Designing a minibinder against Pseudomonas CsrA

The target is the carbon storage regulator CsrA from Pseudomonas: MGYLVKNFSSGQSVSITLAEDADCLELAKRMAGTGIRINTIKAKASNARIGFHAPAGLTPKKHYDDHLREGFLALTRKVDEAICITIQPWADPQAALLSLKREGIWVVFFGPHNGGIKLLIQAPQELLVLREELVR

The starting binder, and first baseline, is: MKEYEKAFKELTEKTEEYIEFMKDFAKNTDNPKKKEYAKLMVGSARKEFKNYVQVLNYHAKKGDYEKFISLAKIMIKDIEEEAKEFFDYAYSQ

Predicted complex (target, then binder):
């Protein structure tokens, strides 16, 4: 399992990428199921503590500058709220993993926002990025 | 109109109102940071609505209209909260 729990300042980011030795069959099952969970652990005036919980075969890595381009989703999450990233049930899992290998998933801590934090998420179109309360 | 169709219509209308508010703000503001943020949030809201449609269509295909309506109501509340957050940002600095 790939875990990352770190403090972030505005503009810092995480990439979640496919490991070279990933078991793609098992990873596809995990991504179609529980997927990746991103949660706000603490939110302060200038930084936040954010947890990234990814299946084995995916590697979260912190970066000190952002890499975002167009087409990201911006979500506000208060402490203990989460975002889930899964393979869409109607997507081909092999296509999703190929896109994940090519593009990765990028999450930028935009900053504190309205009593929580604002996260910017860029993920392949085969993946579904939802607030956790909309899952199930 | 069926209940789930009413819920989807309301979700669509709320999303369109939110997007139009942000577009109008971006057009009229002379604050470049707020203008860029508003443009960002227009793009994000469109992507969020696309995701919502995909989730709701999934449940409609399964014939689970109770879940469809339940999720649509949560999505509407989320959009209303996002609109309030944007309004507060637009007029707070």
């Amino acid at each position: 399992m790939g875990y990352l729990v770190k403090n972030f300042s505005s503009g810092q980011s995480v990439s979640i990428t496919l490991a070279e030795d990933a078991d793609c069959l098992e990873l596809a099952k995990r991504m179609a199921g529980t997927g990746i969970r991103i949660n706000t652990i603490k939110a302060k005036a200038s930084n936040a503590r954010i947890g990234f919980h990814a299946p084995a075969g995916l590697t979260p890595k912190k970066h000190y500058d952002d890499h975002l381009r167009e087409g990201f989703l911006a979500l506000t999450r208060k402490v203990d709220e989460a975002i889930c990233i899964t393979i869409q049930p109607w997507a081909d899992p092999q296509a999703a993993l190929l896109s994940l290998k090519r593009e990765g998933i990028w999450v930028v801590f935009f900053g504190p926002h309205n009593g929580g934090i604002k996260l910017l998420i860029q993920a392949p179109q085969e993946l579904l990025v939802l607030r956790e309360e909309l899952v199930r | 109109m069926k209940e789930y169709e009413k819920a989807f219509k309301e979700l669509t209308e709320k999303t369109e109102e939110y997007i139009e508010f942000m577009k109008d703000f971006a057009k009229n503001t002379d604050n470049p940071k707020k203008k860029e943020y508003a443009k960002l949030m227009v793009g994000s809201a469109r992507k969020e609505f696309k995701n919502y449609v995909q989730v709701l269509n999934y449940h409609a295909k399964k014939g689970d209209y109770e879940k469809f309506i339940s999720l649509a109501k949560i999505m509407i509340k989320d959009i209303e909260e996002e609109a309030k957050e944007f309004f507060d940002y637009a007029y707070s600095q």

All structures here are computed rather than measured, so every effect on binding is a prediction.

The first design changes the binder's Lys47 to Leu and Glu48 to Asp. Lys47 rests against the target's Leu73, and Glu48 forms a salt bridge with its Arg131. The pair is worth noting because it is predicted to impair binding severely. No reliable pose emerges, leaving the cause unclear.

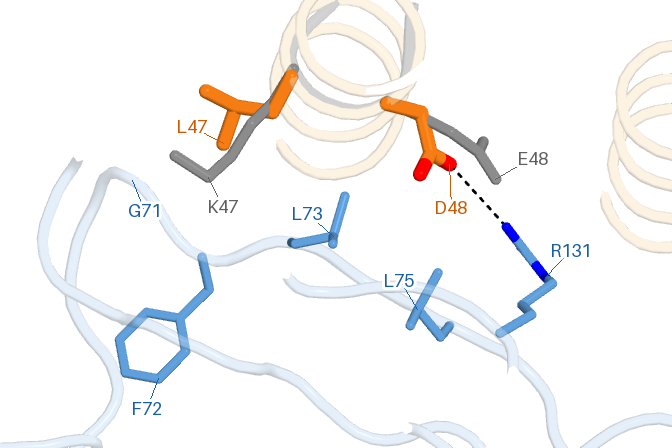
Lys47 to Leu and Glu48 to Asp near target Leu73 and Arg131, with old side chains gray, new ones orange and target residues blue. Only one of the repeated predictions is pictured each time, with dashes for its possible hydrogen bonds; the description keeps to bonds found in a majority of the models.

Next come Met41 to Ala and Tyr89 to Ala. Met41 lies against target Ala74, while Tyr89 has no stable contact with CsrA. Predicted binding trails the baseline. Neither alanine holds onto the target, so lost packing at position 41 may outweigh the hydrogen bonds gained elsewhere.

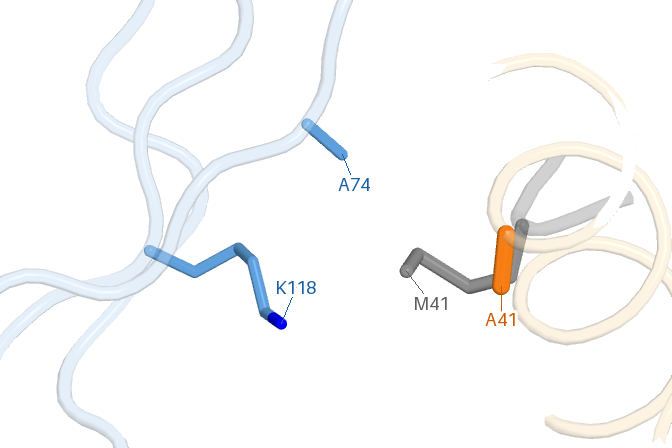
Met41 to Ala, with target Ala74 and Lys118.

Met75, which touches target Leu134, goes to Arg, together with Tyr89 to Phe. The combination appears detrimental to modeled binding. Phe89 makes no lasting contact, Arg75 sits near target Arg131, and the binder's Ile74 loses Leu134. Like charges replacing a hydrophobic contact are a plausible cause.

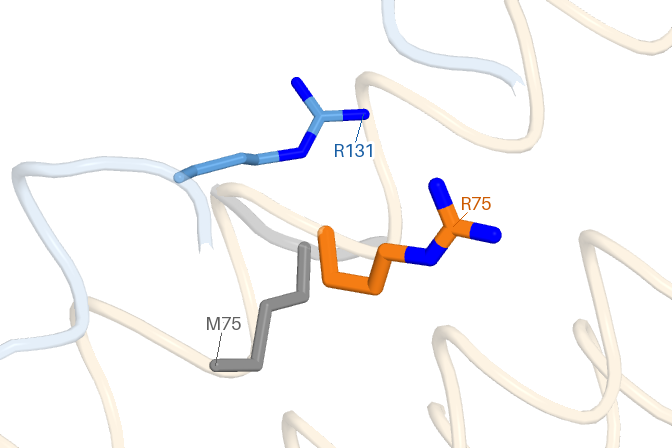
Met75 to Arg near target Arg131, with the old binder laid onto the new pose.

Another design pairs Tyr37 to Val with Tyr52 to Lys. Tyr37 meets target Phe110 and His113, hydrogen bonding to the latter, and Tyr52 covers target Leu134. Under these changes, predicted affinity falls. Val37 keeps only Phe110 and Lys52 has no steady partner, suggesting that the rings supply useful packing.

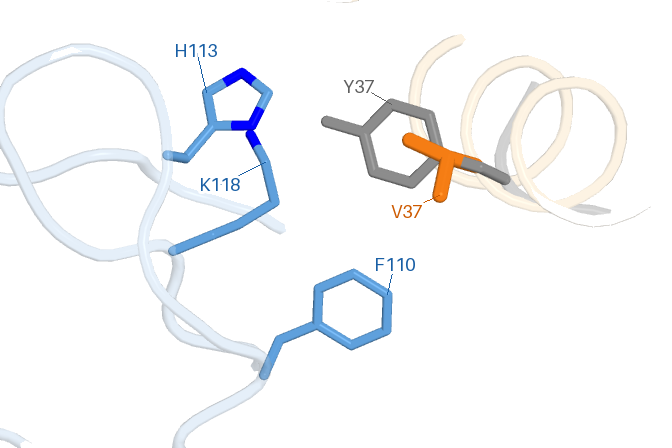
Tyr37 to Val, with target Phe110, His113 and Lys118.

Tyr37 to His is then combined with Ser44 to Glu. Ser44 sits against target Ala74 and hydrogen bonds to its backbone. Taken together, the changes appear to disfavor binding strongly in the model. There is no trustworthy pose, but a long, charged side chain may fit poorly so near the target's backbone.

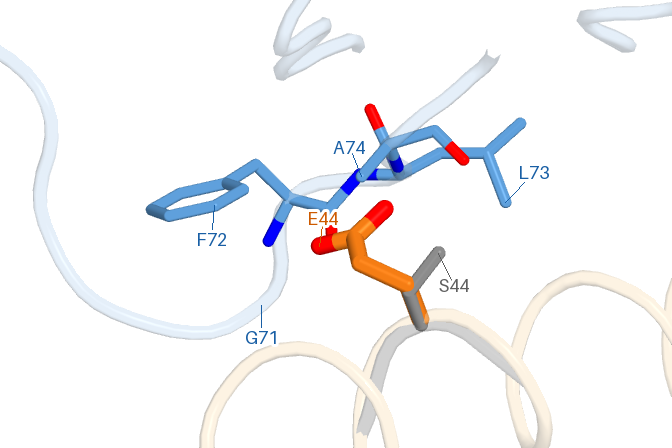
Ser44 to Glu by target Gly71 through Ala74, with the variant laid onto the earlier design's pose.

Ser44 to Val comes with Lys67 to Tyr. The old residues hydrogen bond to the target's backbone at Ala74 and Arg136, respectively. If these changes go ahead, the baseline is expected to remain much the better binder. The pose is uncertain, though valine necessarily lacks serine's hydrogen-bonding hydroxyl.

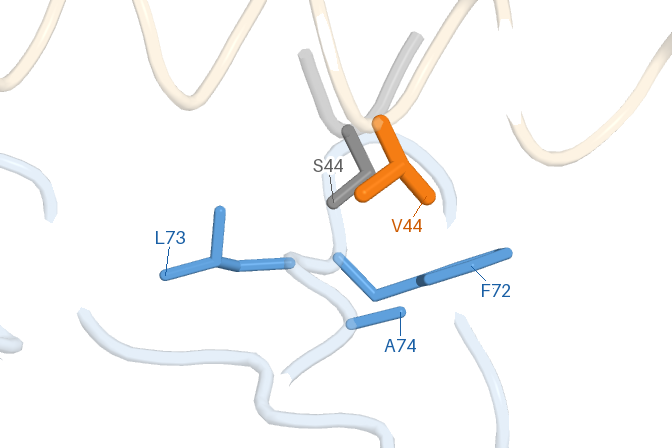
Ser44 to Val, with target Phe72, Leu73 and Ala74.

The next changes are Lys47 to Ile and Gln54 to Ser. Lys47 touches target Leu73, while Gln54 hydrogen bonds to target Gln88 and leans on Trp90. The pair is worth noting because it greatly improves predicted binding, and it becomes the baseline. Ile47 spreads across target Gly71, Phe72 and Leu73. Ser54 keeps the Gln88 bond and the binder's Asn51 adds another, although Glu48 loses its salt bridge. Broader hydrophobic packing may help, but the changes share the credit.

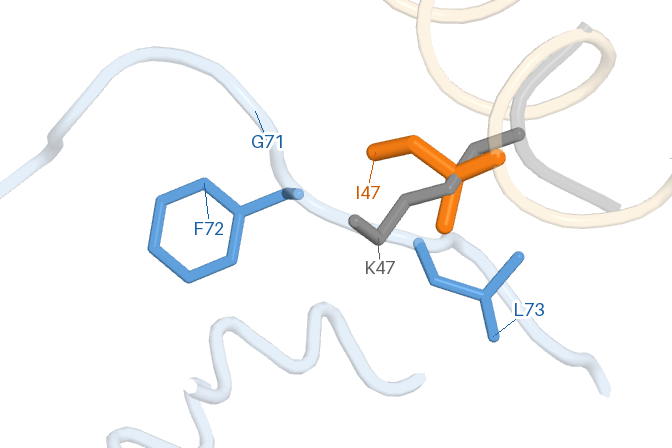
Lys47 to Ile, with target Gly71, Phe72 and Leu73.

Met41 to Glu accompanies His59 to Arg. Met41 contacts target Ala74, and His59 only grazes target Arg136. Computed binding falls short of the new baseline. Arg59 remains peripheral, while Glu41 trades Ala74 for a salt bridge with target Lys118, perhaps a poor substitute for nonpolar packing.

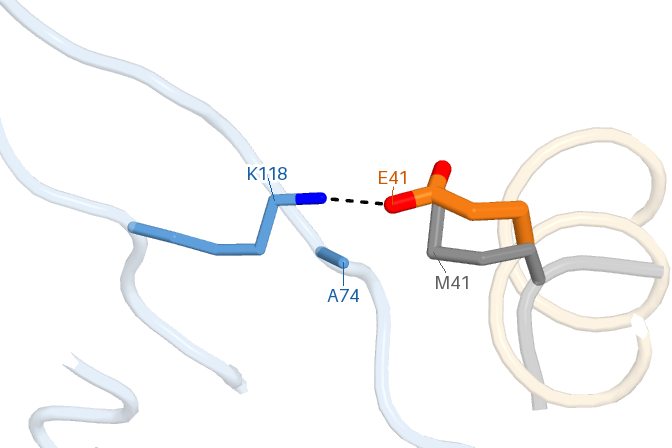
Met41 to Glu, with target Ala74 and Lys118.

Val55 to Phe is tried with Glu82 to Trp. Val55 nestles against target Leu128 and Leu130, and Glu82 forms a salt bridge with target Arg131. The pair appears harmful to predicted binding. Phe55 additionally reaches target Leu134 and Val135, while Trp82 merely lies against Arg131. The extra bulk probably cannot repay the lost charge pair.

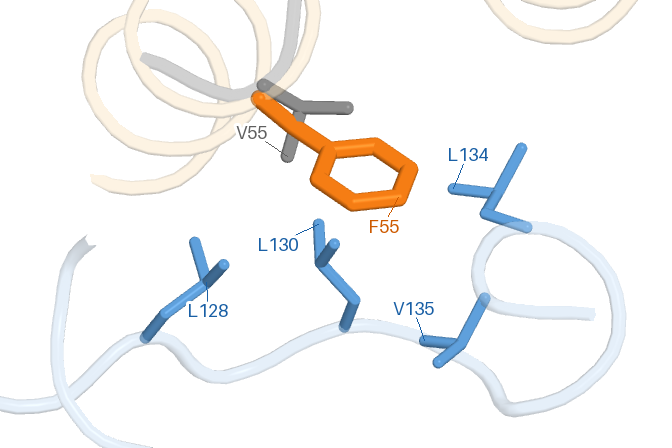
Val55 to Phe, with target Leu128, Leu130, Leu134 and Val135.

Glu48 to Asp returns, alongside Ile74 to Ser. The old residues now touch target Leu73 and Leu134, respectively. Under these changes, predicted affinity drops steeply. Asp48 keeps Leu73 and pairs with target Arg131, but the binder's Asp78 loses its own bridge to Arg131, and Ser74 hardly reaches Leu134. Lost hydrophobic cover could be responsible, though Asp48 also figured in the first design's decline.

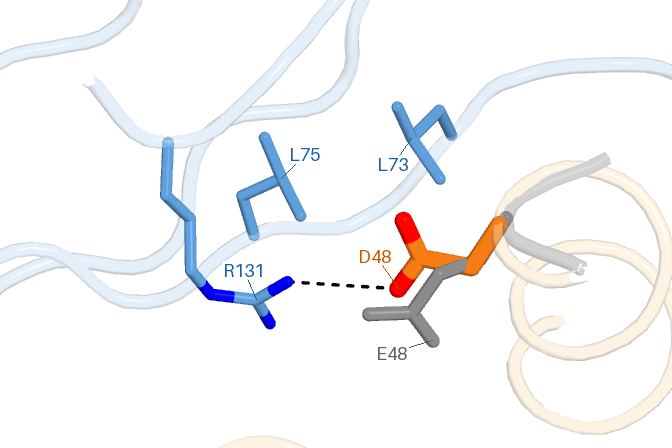
Glu48 to Asp, with target Leu73, Leu75 and Arg131.

Glu81 to Asp and Glu82 to Asp shorten two acids, the first without a steady partner and the second paired with target Arg131. Taken together, they appear neutral for modeled binding and are not kept. Asp81 stays free and Asp82 retains the bridge, so charge seems to matter more than length.

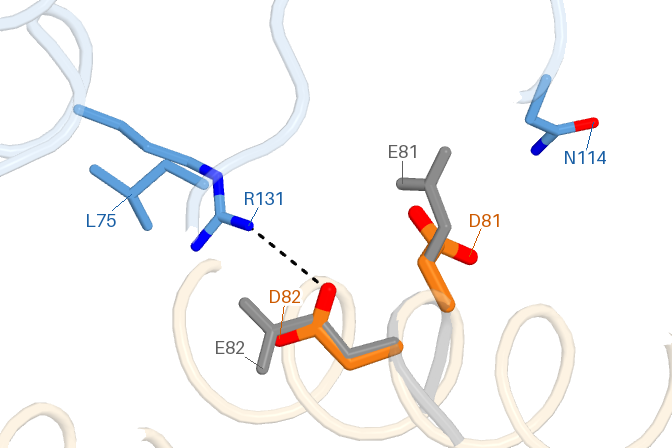
Glu81 to Asp and Glu82 to Asp, with target Leu75, Asn114 and Arg131.

Glu82 to Asp is next paired with Glu85 to Phe. Glu85 hydrogen bonds to target Thr76 and touches His113. With these changes made, the baseline is predicted to be the better binder. Asp82 still holds Arg131, while Phe85 meets target His113 and Asn114 but loses Thr76. Since Asp82 was tolerated before, that missing hydrogen bond is the likelier cost.

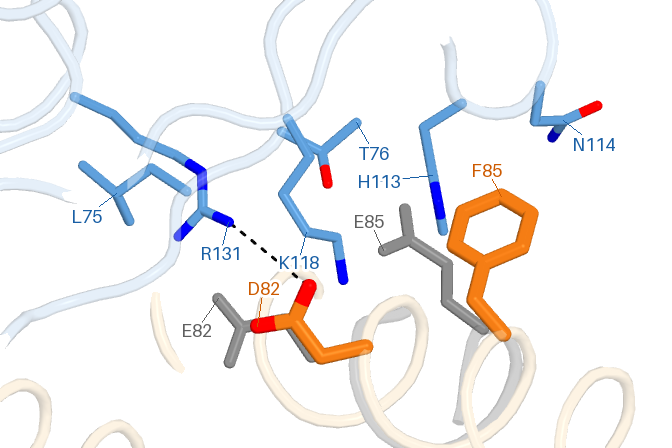
Glu82 to Asp and Glu85 to Phe, with target Thr76, His113, Asn114 and Arg131.

Leu40 to Gly comes with Leu71 to Tyr. Leu40 contacts target Phe72 and Leu120, and Leu71 contacts target Leu134. The pair merits attention because it improves predicted binding, and it becomes the baseline. Tyr71 spans Leu134 and target Arg136. Gly40 only brushes Phe72, but the binder's Ser44 now reaches it, and Glu48 regains target Arg131. The larger ring, a closer fit, or both may contribute.

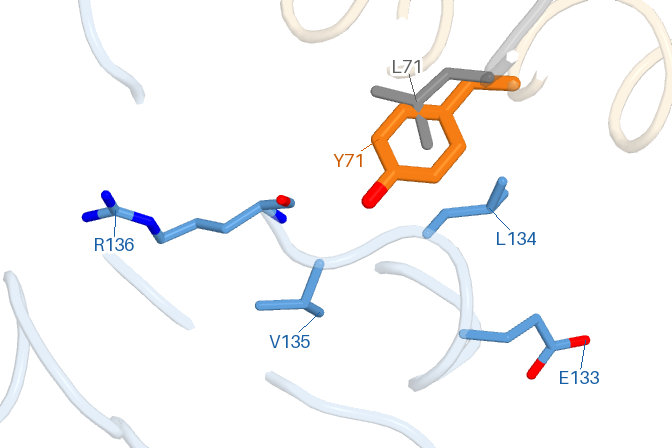
Leu71 to Tyr, with target Glu133 through Arg136.

Gly40, just short of target Phe72, goes to Asp, along with Glu85 to Asn. Glu85 now hydrogen bonds to target Thr76 and His113. Predicted binding lags behind the baseline. Asn85 touches His113 but makes neither bond, and Asp40 displaces Ser44 from Phe72. Either the shorter reach or an acid against a nonpolar ring could be responsible.

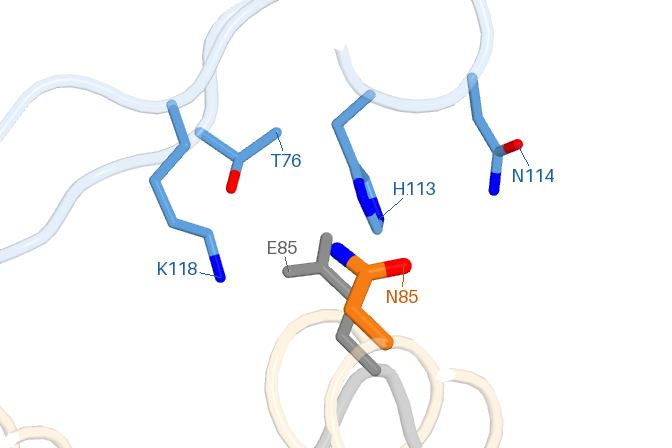
Glu85 to Asn, with target Thr76, His113, Asn114 and Lys118.

Ser44 to Gly is combined with Glu82 to Ala. Ser44 touches target Phe72 and Leu73 besides bonding to Ala74, and Glu82 pairs with target Arg131. The changes appear highly detrimental to computed binding. Gly44 scarcely meets the target and Ala82 lets go, so two polar anchors are probably lost at once.

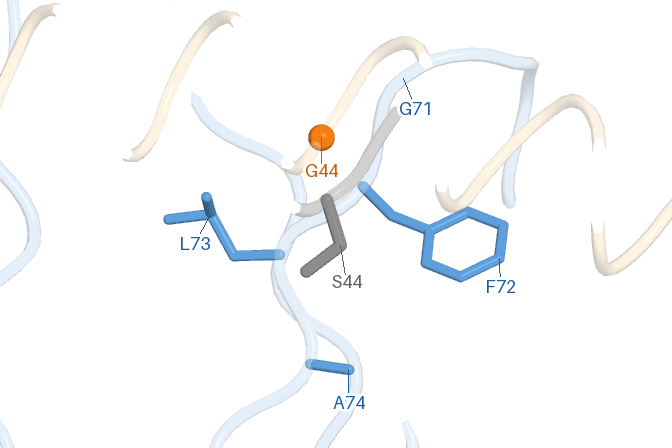
Ser44 to Gly, with target Gly71 through Ala74.

Lys67, here only skimming target Arg136, changes to Arg. Under this change, predicted affinity barely moves, and the baseline stays. Arg67 lies against Arg136, where added packing and charge repulsion may cancel.

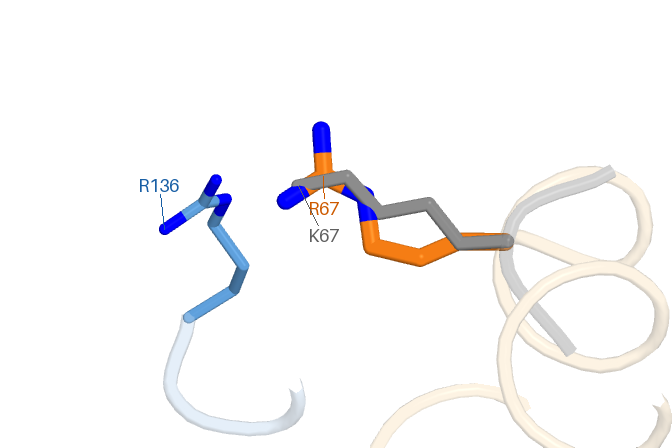
Lys67 to Arg, with target Arg136.

Glu82 to Arg reverses the charge of a salt bridge partner of target Arg131. Taken on its own, it appears to disfavor binding in the model. Arg82 sits near Arg131, and the binder's Glu85 loses its bond to target Thr76. Attraction turning into repulsion is the likely reason.

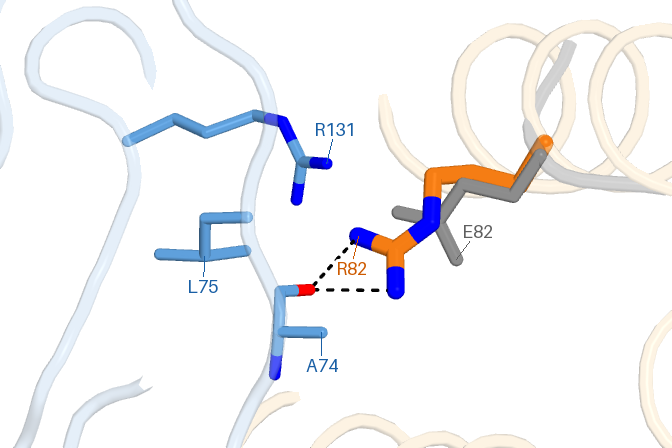
Glu82 to Arg, with target Ala74, Leu75 and Arg131.

Asp78 to Phe replaces an acid that pairs with target Arg131 but also lies near the like-charged Glu133. If this change goes ahead, the baseline is predicted to be outperformed, so it is kept. Phe78 covers target Arg131, Glu133 and Leu134, and the binder's Ser54 gains a hydrogen bond to target Trp90. The ring likely adds packing and removes repulsion, while Glu48 and Glu82 still balance Arg131.

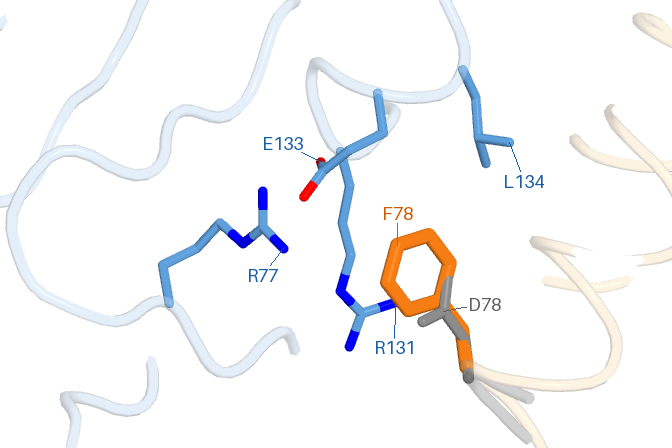
Asp78 to Phe, with target Arg77, Arg131, Glu133 and Leu134.

The best design carries Leu40 to Gly, Lys47 to Ile, Gln54 to Ser, Leu71 to Tyr and Asp78 to Phe, and is predicted to bind far better than the start: MKEYEKAFKELTEKTEEYIEFMKDFAKNTDNPKKKEYAKGMVGSARIEFKNYVSVLNYHAKKGDYEKFISYAKIMIKFIEEEAKEFFDYAYSQ

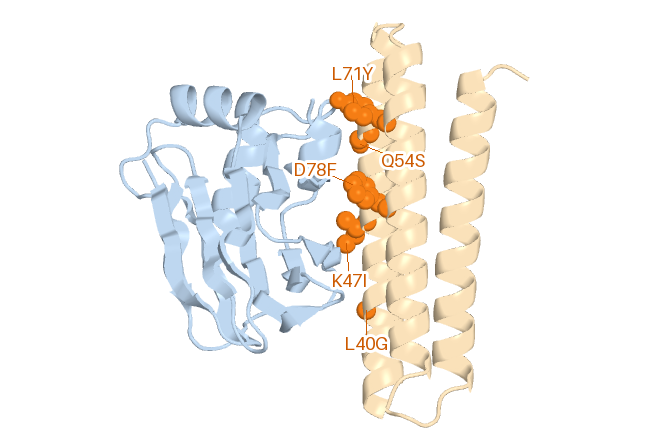
The final complex, with the target pale blue, the binder pale orange and side chains that differ from the start as orange spheres.

The predictions favor hydrophobic cover on two parts of CsrA. The binder's Met41 and Ile47 lie along target Gly71 to Ala74, with Tyr37 nearby on target Phe110. The binder's Tyr52, Tyr71, Ile74, Met75 and Phe78 surround target Leu134, with a compact Val55 on target Leu128 and Leu130.

They also favor specific polar partners: Ser44 for the backbone of target Ala74, Asn51 and Ser54 for target Gln88, Glu48 and either acid at position 82 for target Arg131, and Glu85 for target Thr76 and His113. They argue against replacing Ser44, placing positive charge near Arg131, or making the residues around Leu134 small or charged. Most changes come in pairs, so the most direct evidence is for Phe over Asp at position 78 and Glu over Arg at 82.